The target is the probable molybdenum cofactor guanylyltransferase of Staphylococcus aureus.

Target sequence: MKAIILAGGHSVRFGKPKAFAEVNGETFYSRVIKTLESTNMFNEIIISTNAQLATQFKYPNVVIDDENHNDKGPLAGIYTIMKQHPEEELFFVVSVDTPMITGKAVSTLYQFLVSHLIENHLDVAAFKEDGRFIPTIAFYSPNALGAITKALHSDNYSFKNVYHELSTDYLDVRDVDAPSYWYKNINYQHDLDALIQKL

Starting minibinder sequence: SKKTKKEKLDEKKNKEDAPLMKKLIKELIEKLPETDAKEDVKLLRKLDGKKDASQFSKDEVRRFLDILFKSEHLINILERDRVIPYLMRVFR

This is the structural model for those sequences.
Amino acid sequence: MKAIILAGGHSVRFGKPKAFAEVNGETFYSRVIKTLESTNMFNEIIISTNAQLATQFKYPNVVIDDENHNDKGPLAGIYTIMKQHPEEELFFVVSVDTPMITGKAVSTLYQFLVSHLIENHLDVAAFKEDGRFIPTIAFYSPNALGAITKALHSDNYSFKNVYHELSTDYLDVRDVDAPSYWYKNINYQHDLDALIQKL
Amino acid sequence: SKKTKKEKLDEKKNKEDAPLMKKLIKELIEKLPETDAKEDVKLLRKLDGKKDASQFSKDEVRRFLDILFKSEHLINILERDRVIPYLMRVFR
Repeated sequence: MKAIILAGGHSVRFGKPKAFAEVNGETFYSRVIKTLESTNMFNEIIISTNAQLATQFKYPNVVIDDENHNDKGPLAGIYTIMKQHPEEELFFVVSVDTPMITGKAVSTLYQFLVSHLIENHLDVAAFKEDGRFIPTIAFYSPNALGAITKALHSDNYSFKNVYHELSTDYLDVRDVDAPSYWYKNINYQHDLDALIQKL
Repeated sequence: SKKTKKEKLDEKKNKEDAPLMKKLIKELIEKLPETDAKEDVKLLRKLDGKKDASQFSKDEVRRFLDILFKSEHLINILERDRVIPYLMRVFR
């Protein structure tokens, strides 16, 4: 299977794009890559970003959005990489905004997906927090590509617009045996300061 | 009459992955402790005696998947992650 790291956000926080923010001297994207490598689950780990950021990564495997879907958010990145890999049967999607993701979270969500395959044949298995799904920590089947493509040709590029057409199920973030902060979005300096105190 | 492009691709993948499942089952039979995993070894020996995964029941597949995940420290994870999609294609 392949992993997609969503790193194309335009938000300038901490005086730089969030992908290049650091925890203990390590960038968010580098930390996520190391975690994904440690699982031994992925034959390829791909950074999805925009043309403005692409050359700033110290990592060779960087993909920019398809020119026909420029500025259409994270769905464009997922679409682009799925289209480039028609042979692949499963994609894991994670955002740089969750730098504390653990290998345990990845393996637990995969086991959840697989446990449903005999009965339900899920197109997407995603985490949720208190009933709110987190489409940026999720496994996507290639069967999702049709709905993603349809959303990209519409005026609504939200994950909600994609998910309503798909077979989906959700694992609560609290069902992972990991530190309570593993899934936390780090969007502001105060989020990062709070995280560092817990380390 | 004529098989679809997808059906031909799945058949090719199944021919490549079925021997890998047999290998993985035999490795698990060798590595699992007889006293602590008696029922798991009994199942694995039953599955090893079958031609391929098309002869597995849904319950047998479910139990085999449980063994693969709880015994991940005894096996190659990349091989497991080829065998799991193979089981999915057979039971689609």

Every structure and binding outcome here comes from computation, not from experiment.

What happens when the binder's fourth helix takes the mutations M88V/F91Y?

Prediction: The design performs about as well in silico as the starting binder, which remains the current lead. The shorter V88 still reaches target L117. Y91 makes a new contact with target I118, while binder K58 trades that residue for a salt bridge with target E119.

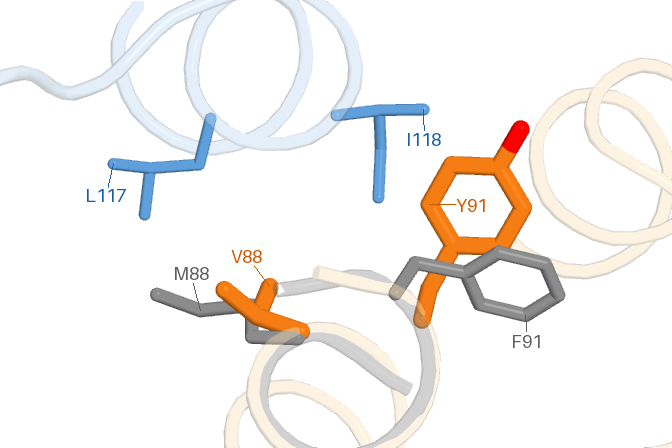
M88V/F91Y beside target L117 and I118, with old side chains in gray, new ones in orange and target residues in blue. The close-ups each come from a single predicted structure, whose polar contacts are dashed; the text follows the consensus of the predictions, so the two can differ.

How does the binder fare with K13Y/K58L/F69Y, spread across helices 1 and 3?

Prediction: It is far less likely to bind, by the model, and the mutations are dropped. Originally, K13 forms a salt bridge with target E89, K58 leans on target I118, and F69 rests against target Y110, Q111 and V114. The mutant cannot be placed reliably, so its contacts offer no explanation.

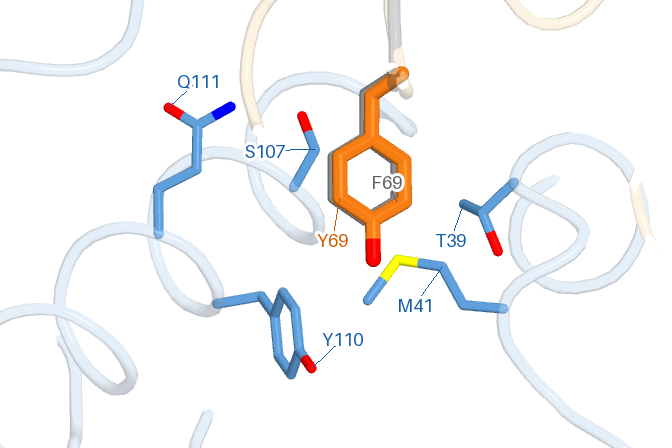
F69Y near target M41, Y110 and Q111, with the old binder overlaid on the new pose.

What follows from D81N/R92Q, which neutralizes charges in helix 4 and at the binder's tail?

Prediction: This design outperforms the starting binder in silico and becomes the current lead. N81 keeps the aspartate's contacts with target M1 and Y110, where a neutral amide may be easier to bury. Q92 hydrogen-bonds to the backbone of target L117, whereas R92 only grazes target H121. Either mutation could be responsible.

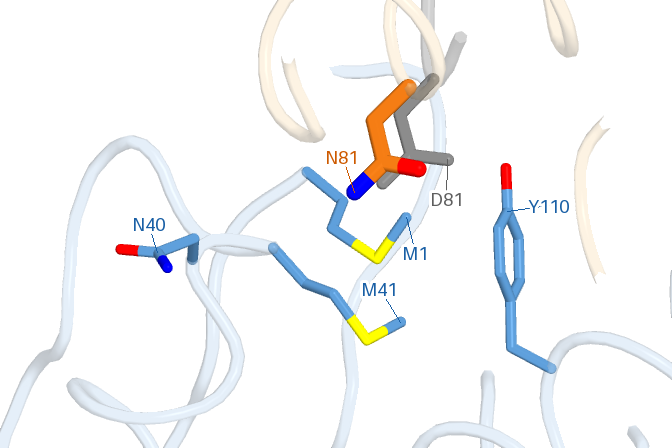
D81N among target M1, N40, M41 and Y110.

Where does R62K/F69I/R80S, in helices 3 and 4, leave the binder?

Prediction: It underperforms the current lead by a wide margin in silico and is set aside. K62 lacks the arginine's salt bridge to target E119, I69 loses the aromatic ring's contact with target Y110, and S80 gives up a faint touch on target M41 and Y110. Both charge pairing and packing appear to suffer.

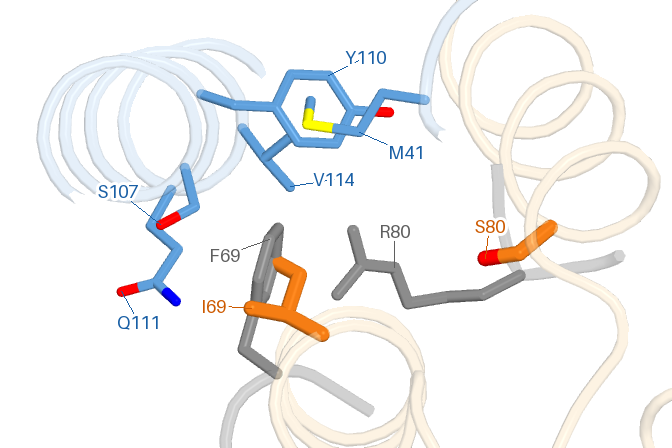
F69I/R80S with target M41, Y110, Q111 and V114.

Does L78M, in helix 4, make a difference on its own?

Prediction: By the model, the design is slightly more likely to bind, and it becomes the current lead. Leucine merely brushes target N40, but methionine lies against target M41, F42 and N43. Its longer, flexible side chain probably follows this loop more closely.

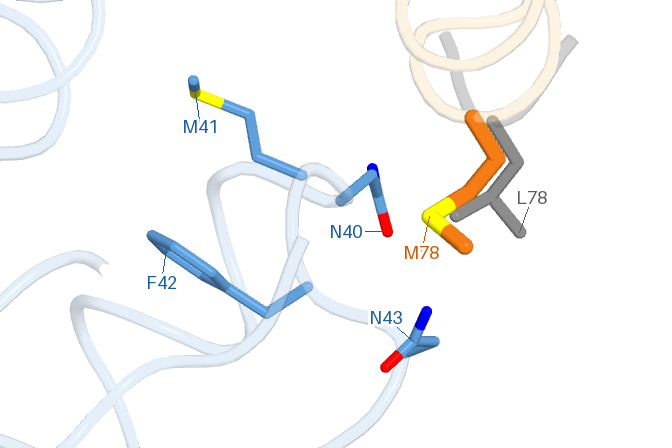
L78M beside the target loop from N40 to N43.

What is the effect of L9H, which puts a polar ring in helix 1?

Prediction: The design underperforms in silico, so leucine stays. Both side chains only skim target E87, so the local contacts do not explain the result. Elsewhere, binder K5 gains a salt bridge with that glutamate, while binder K58, F69 and I77 lose contacts with target E119, V114 and N40, respectively.

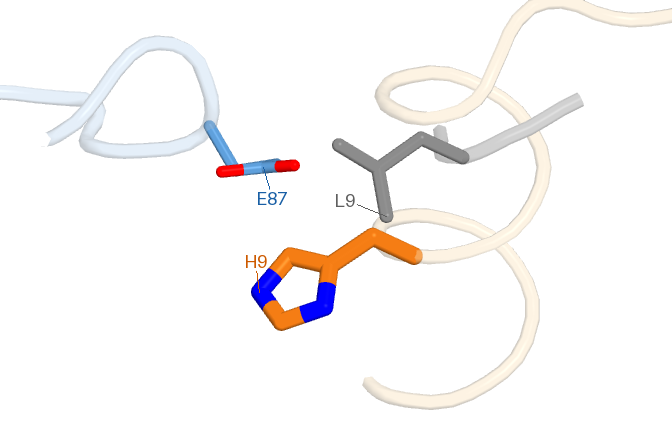
L9H near target E87.

How does the model respond to F69T alone, in helix 3?

Prediction: Binding becomes far less likely, by the model, and F69 is retained. With threonine replacing the ring that covers target Y110, Q111 and V114, no dependable binding arrangement emerges. A small polar side chain presumably cannot supply the broad nonpolar surface that suits this target helix.

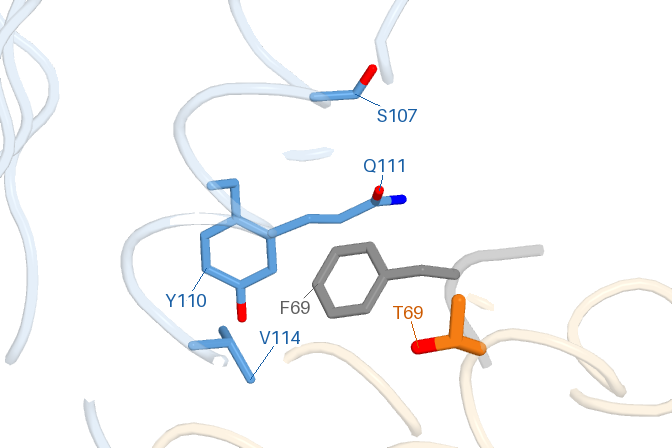
F69T with target S107, Y110, Q111 and V114.

What about K13N/F69H/E72Q, in helices 1 and 3?

Prediction: The design greatly underperforms the current lead in silico and is discarded. It replaces the lysine paired with target E89, the phenylalanine on the target helix and a glutamate just reaching target S107, and its placement is uncertain. Histidine may be too polar to stand in for phenylalanine, though the mutations cannot be judged separately.

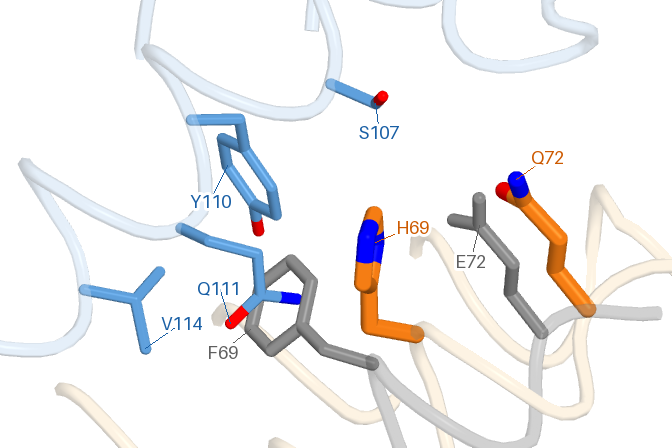
F69H/E72Q with target S107, Y110, Q111 and V114.

What does a larger side chain in helix 3, L65W, do?

Prediction: It leaves the design less likely to bind, by the model, and is not kept. Tryptophan adds target L117 to leucine's contacts with target V114 and I118. However, binder I77 loses target N40, binder M78 loses target M41, and binder K58 loses its salt bridge. The bulky ring may shift the rest of the interface.

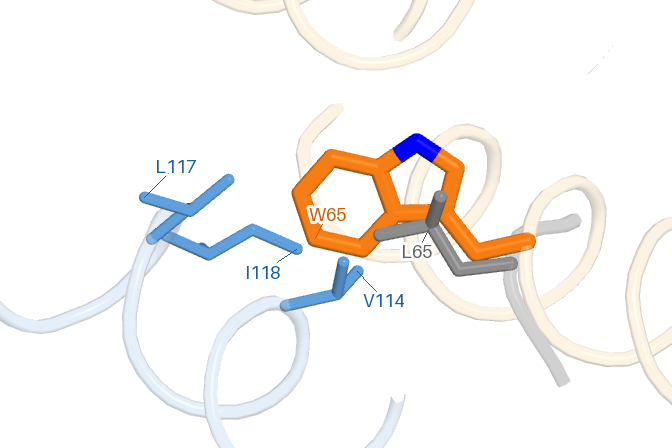
L65W against target V114, L117 and I118.

Does reversing a charge in helix 3 with D66K matter?

Prediction: The design is about as likely to bind, by the model, and the current lead stands. D66 hardly reaches target Q111, and K66 has no consistent partner, suggesting that this position contributes little.

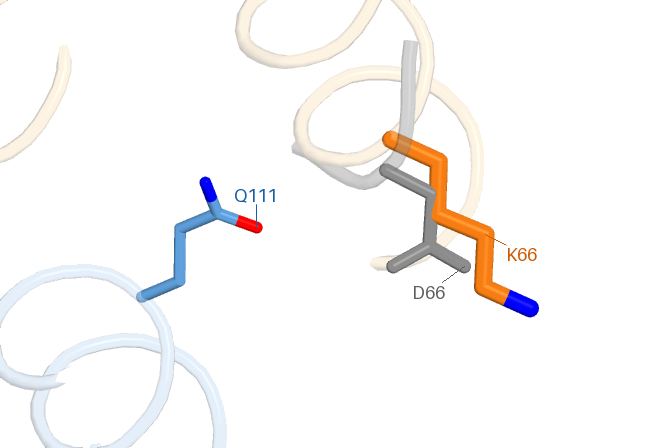
D66K near target Q111.

What comes of Q55E/E72D/P85F, which alters a binder loop, helix 3 and helix 4?

Prediction: The design outperforms the current lead in silico and takes its place. Proline only grazes target E89 and Y110, whereas F85 settles against target M1, E89 and L90. Removing proline may also steady the helix. Neither E55 nor D72 holds a lasting contact, so P85F is the plausible contributor, although it is not tested alone.

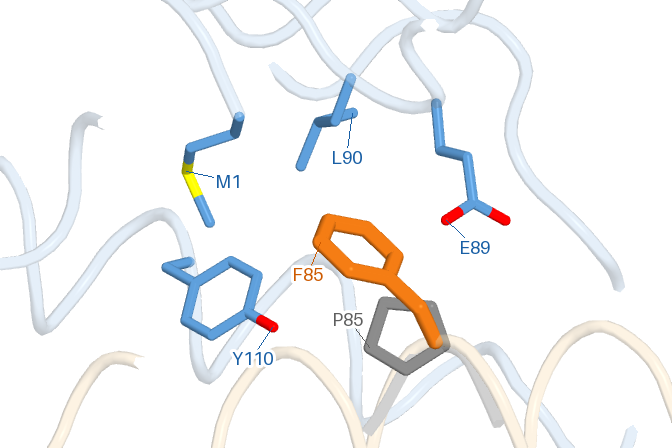
P85F among target M1, E89, L90 and Y110.

How does F69T/L87R, in helices 3 and 4, play out in this background?

Prediction: In silico it underperforms heavily, and neither mutation is carried forward. T69 keeps target V114 but loses Y110 and Q111, while R87 gives up a marginal contact with target L117. Binder D17 also ends up near the like-charged target E89. The result agrees with F69T alone, though L87R may add to the cost.

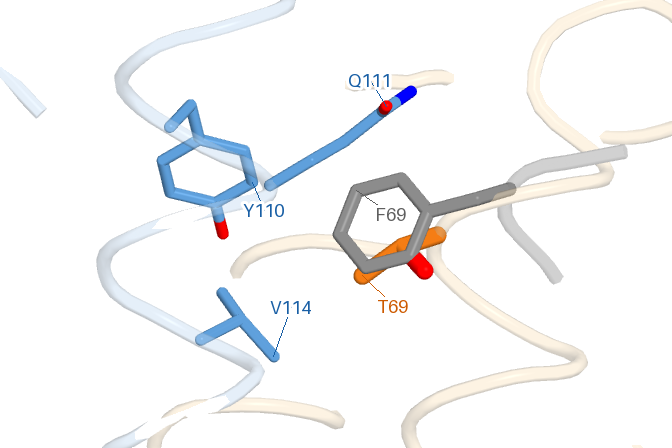
F69T beside target Y110, Q111 and V114.

What if helix 4 exchanges nonpolar side chains through I84V/M88I?

Prediction: The design roughly matches the current lead in silico and does not replace it. V84 holds target V114 but loses target Y110, which binder F85 now touches, and I88 preserves the contact with target L117. This face seems to tolerate modest changes in shape.

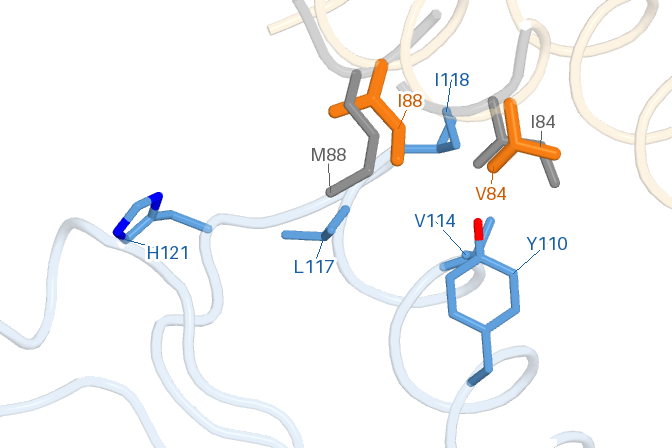
I84V/M88I with target Y110, V114, L117 and I118.

What results from L65M/I77H/N81L, in helices 3 and 4?

Prediction: By the model, this design is far less likely to bind, so the current lead is unchanged. M65 still meets target V114. H77 hydrogen-bonds to the backbone of target T39 and N40 but loses target M41, and L81 trades target M1 for M41. Binder M78 loses target M41 and F42, so the new hydrogen bonds may not repay the disturbed packing.

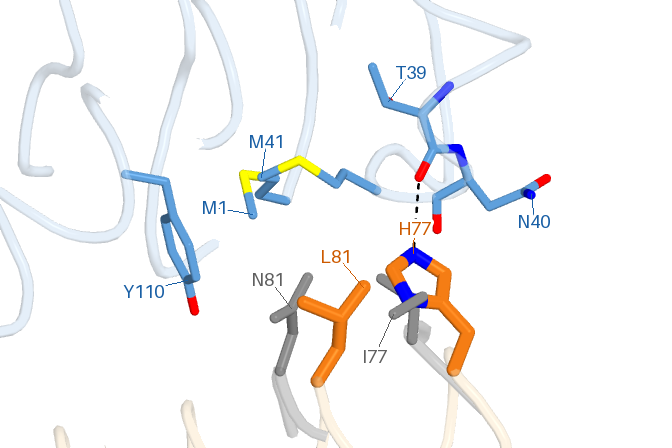
I77H/N81L with target M1, T39, N40, M41 and Y110.

The best design overall carries Q55E/E72D/L78M/D81N/P85F/R92Q and far outperforms the starting binder in silico, with a confidently predicted interface.

Final sequence: SKKTKKEKLDEKKNKEDAPLMKKLIKELIEKLPETDAKEDVKLLRKLDGKKDASEFSKDEVRRFLDILFKSDHLINIMERNRVIFYLMRVFQ

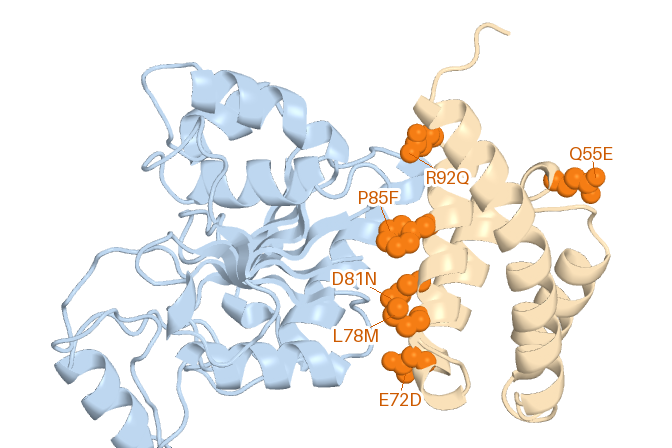
The whole final complex, with the target in pale blue, the binder in pale orange and side chains that differ from the start as orange spheres.

The predictions favor a binder whose third and fourth helices present a largely nonpolar face. The clearest preference is phenylalanine at binder position 69, against target Y110, Q111 and V114: every design that replaces it does far worse, although only threonine is tested alone. Medium-sized nonpolar residues at binder positions 61, 65, 84 and 88 cover the same target helix through L117 and I118, with some latitude at 84 and 88.

Binder I77 and M78 suit the target loop from N40 to N43. Neutral N81 and aromatic F85, each introduced alongside other mutations, sit around target M1. Positive side chains complete the modelled interface, with binder K13 and R89 pairing with target E89, and binder R62 with target E119.

The predictions argue against tryptophan at binder position 65, histidine at 9, and combinations that gain hydrogen bonds while loosening the packing around target M41.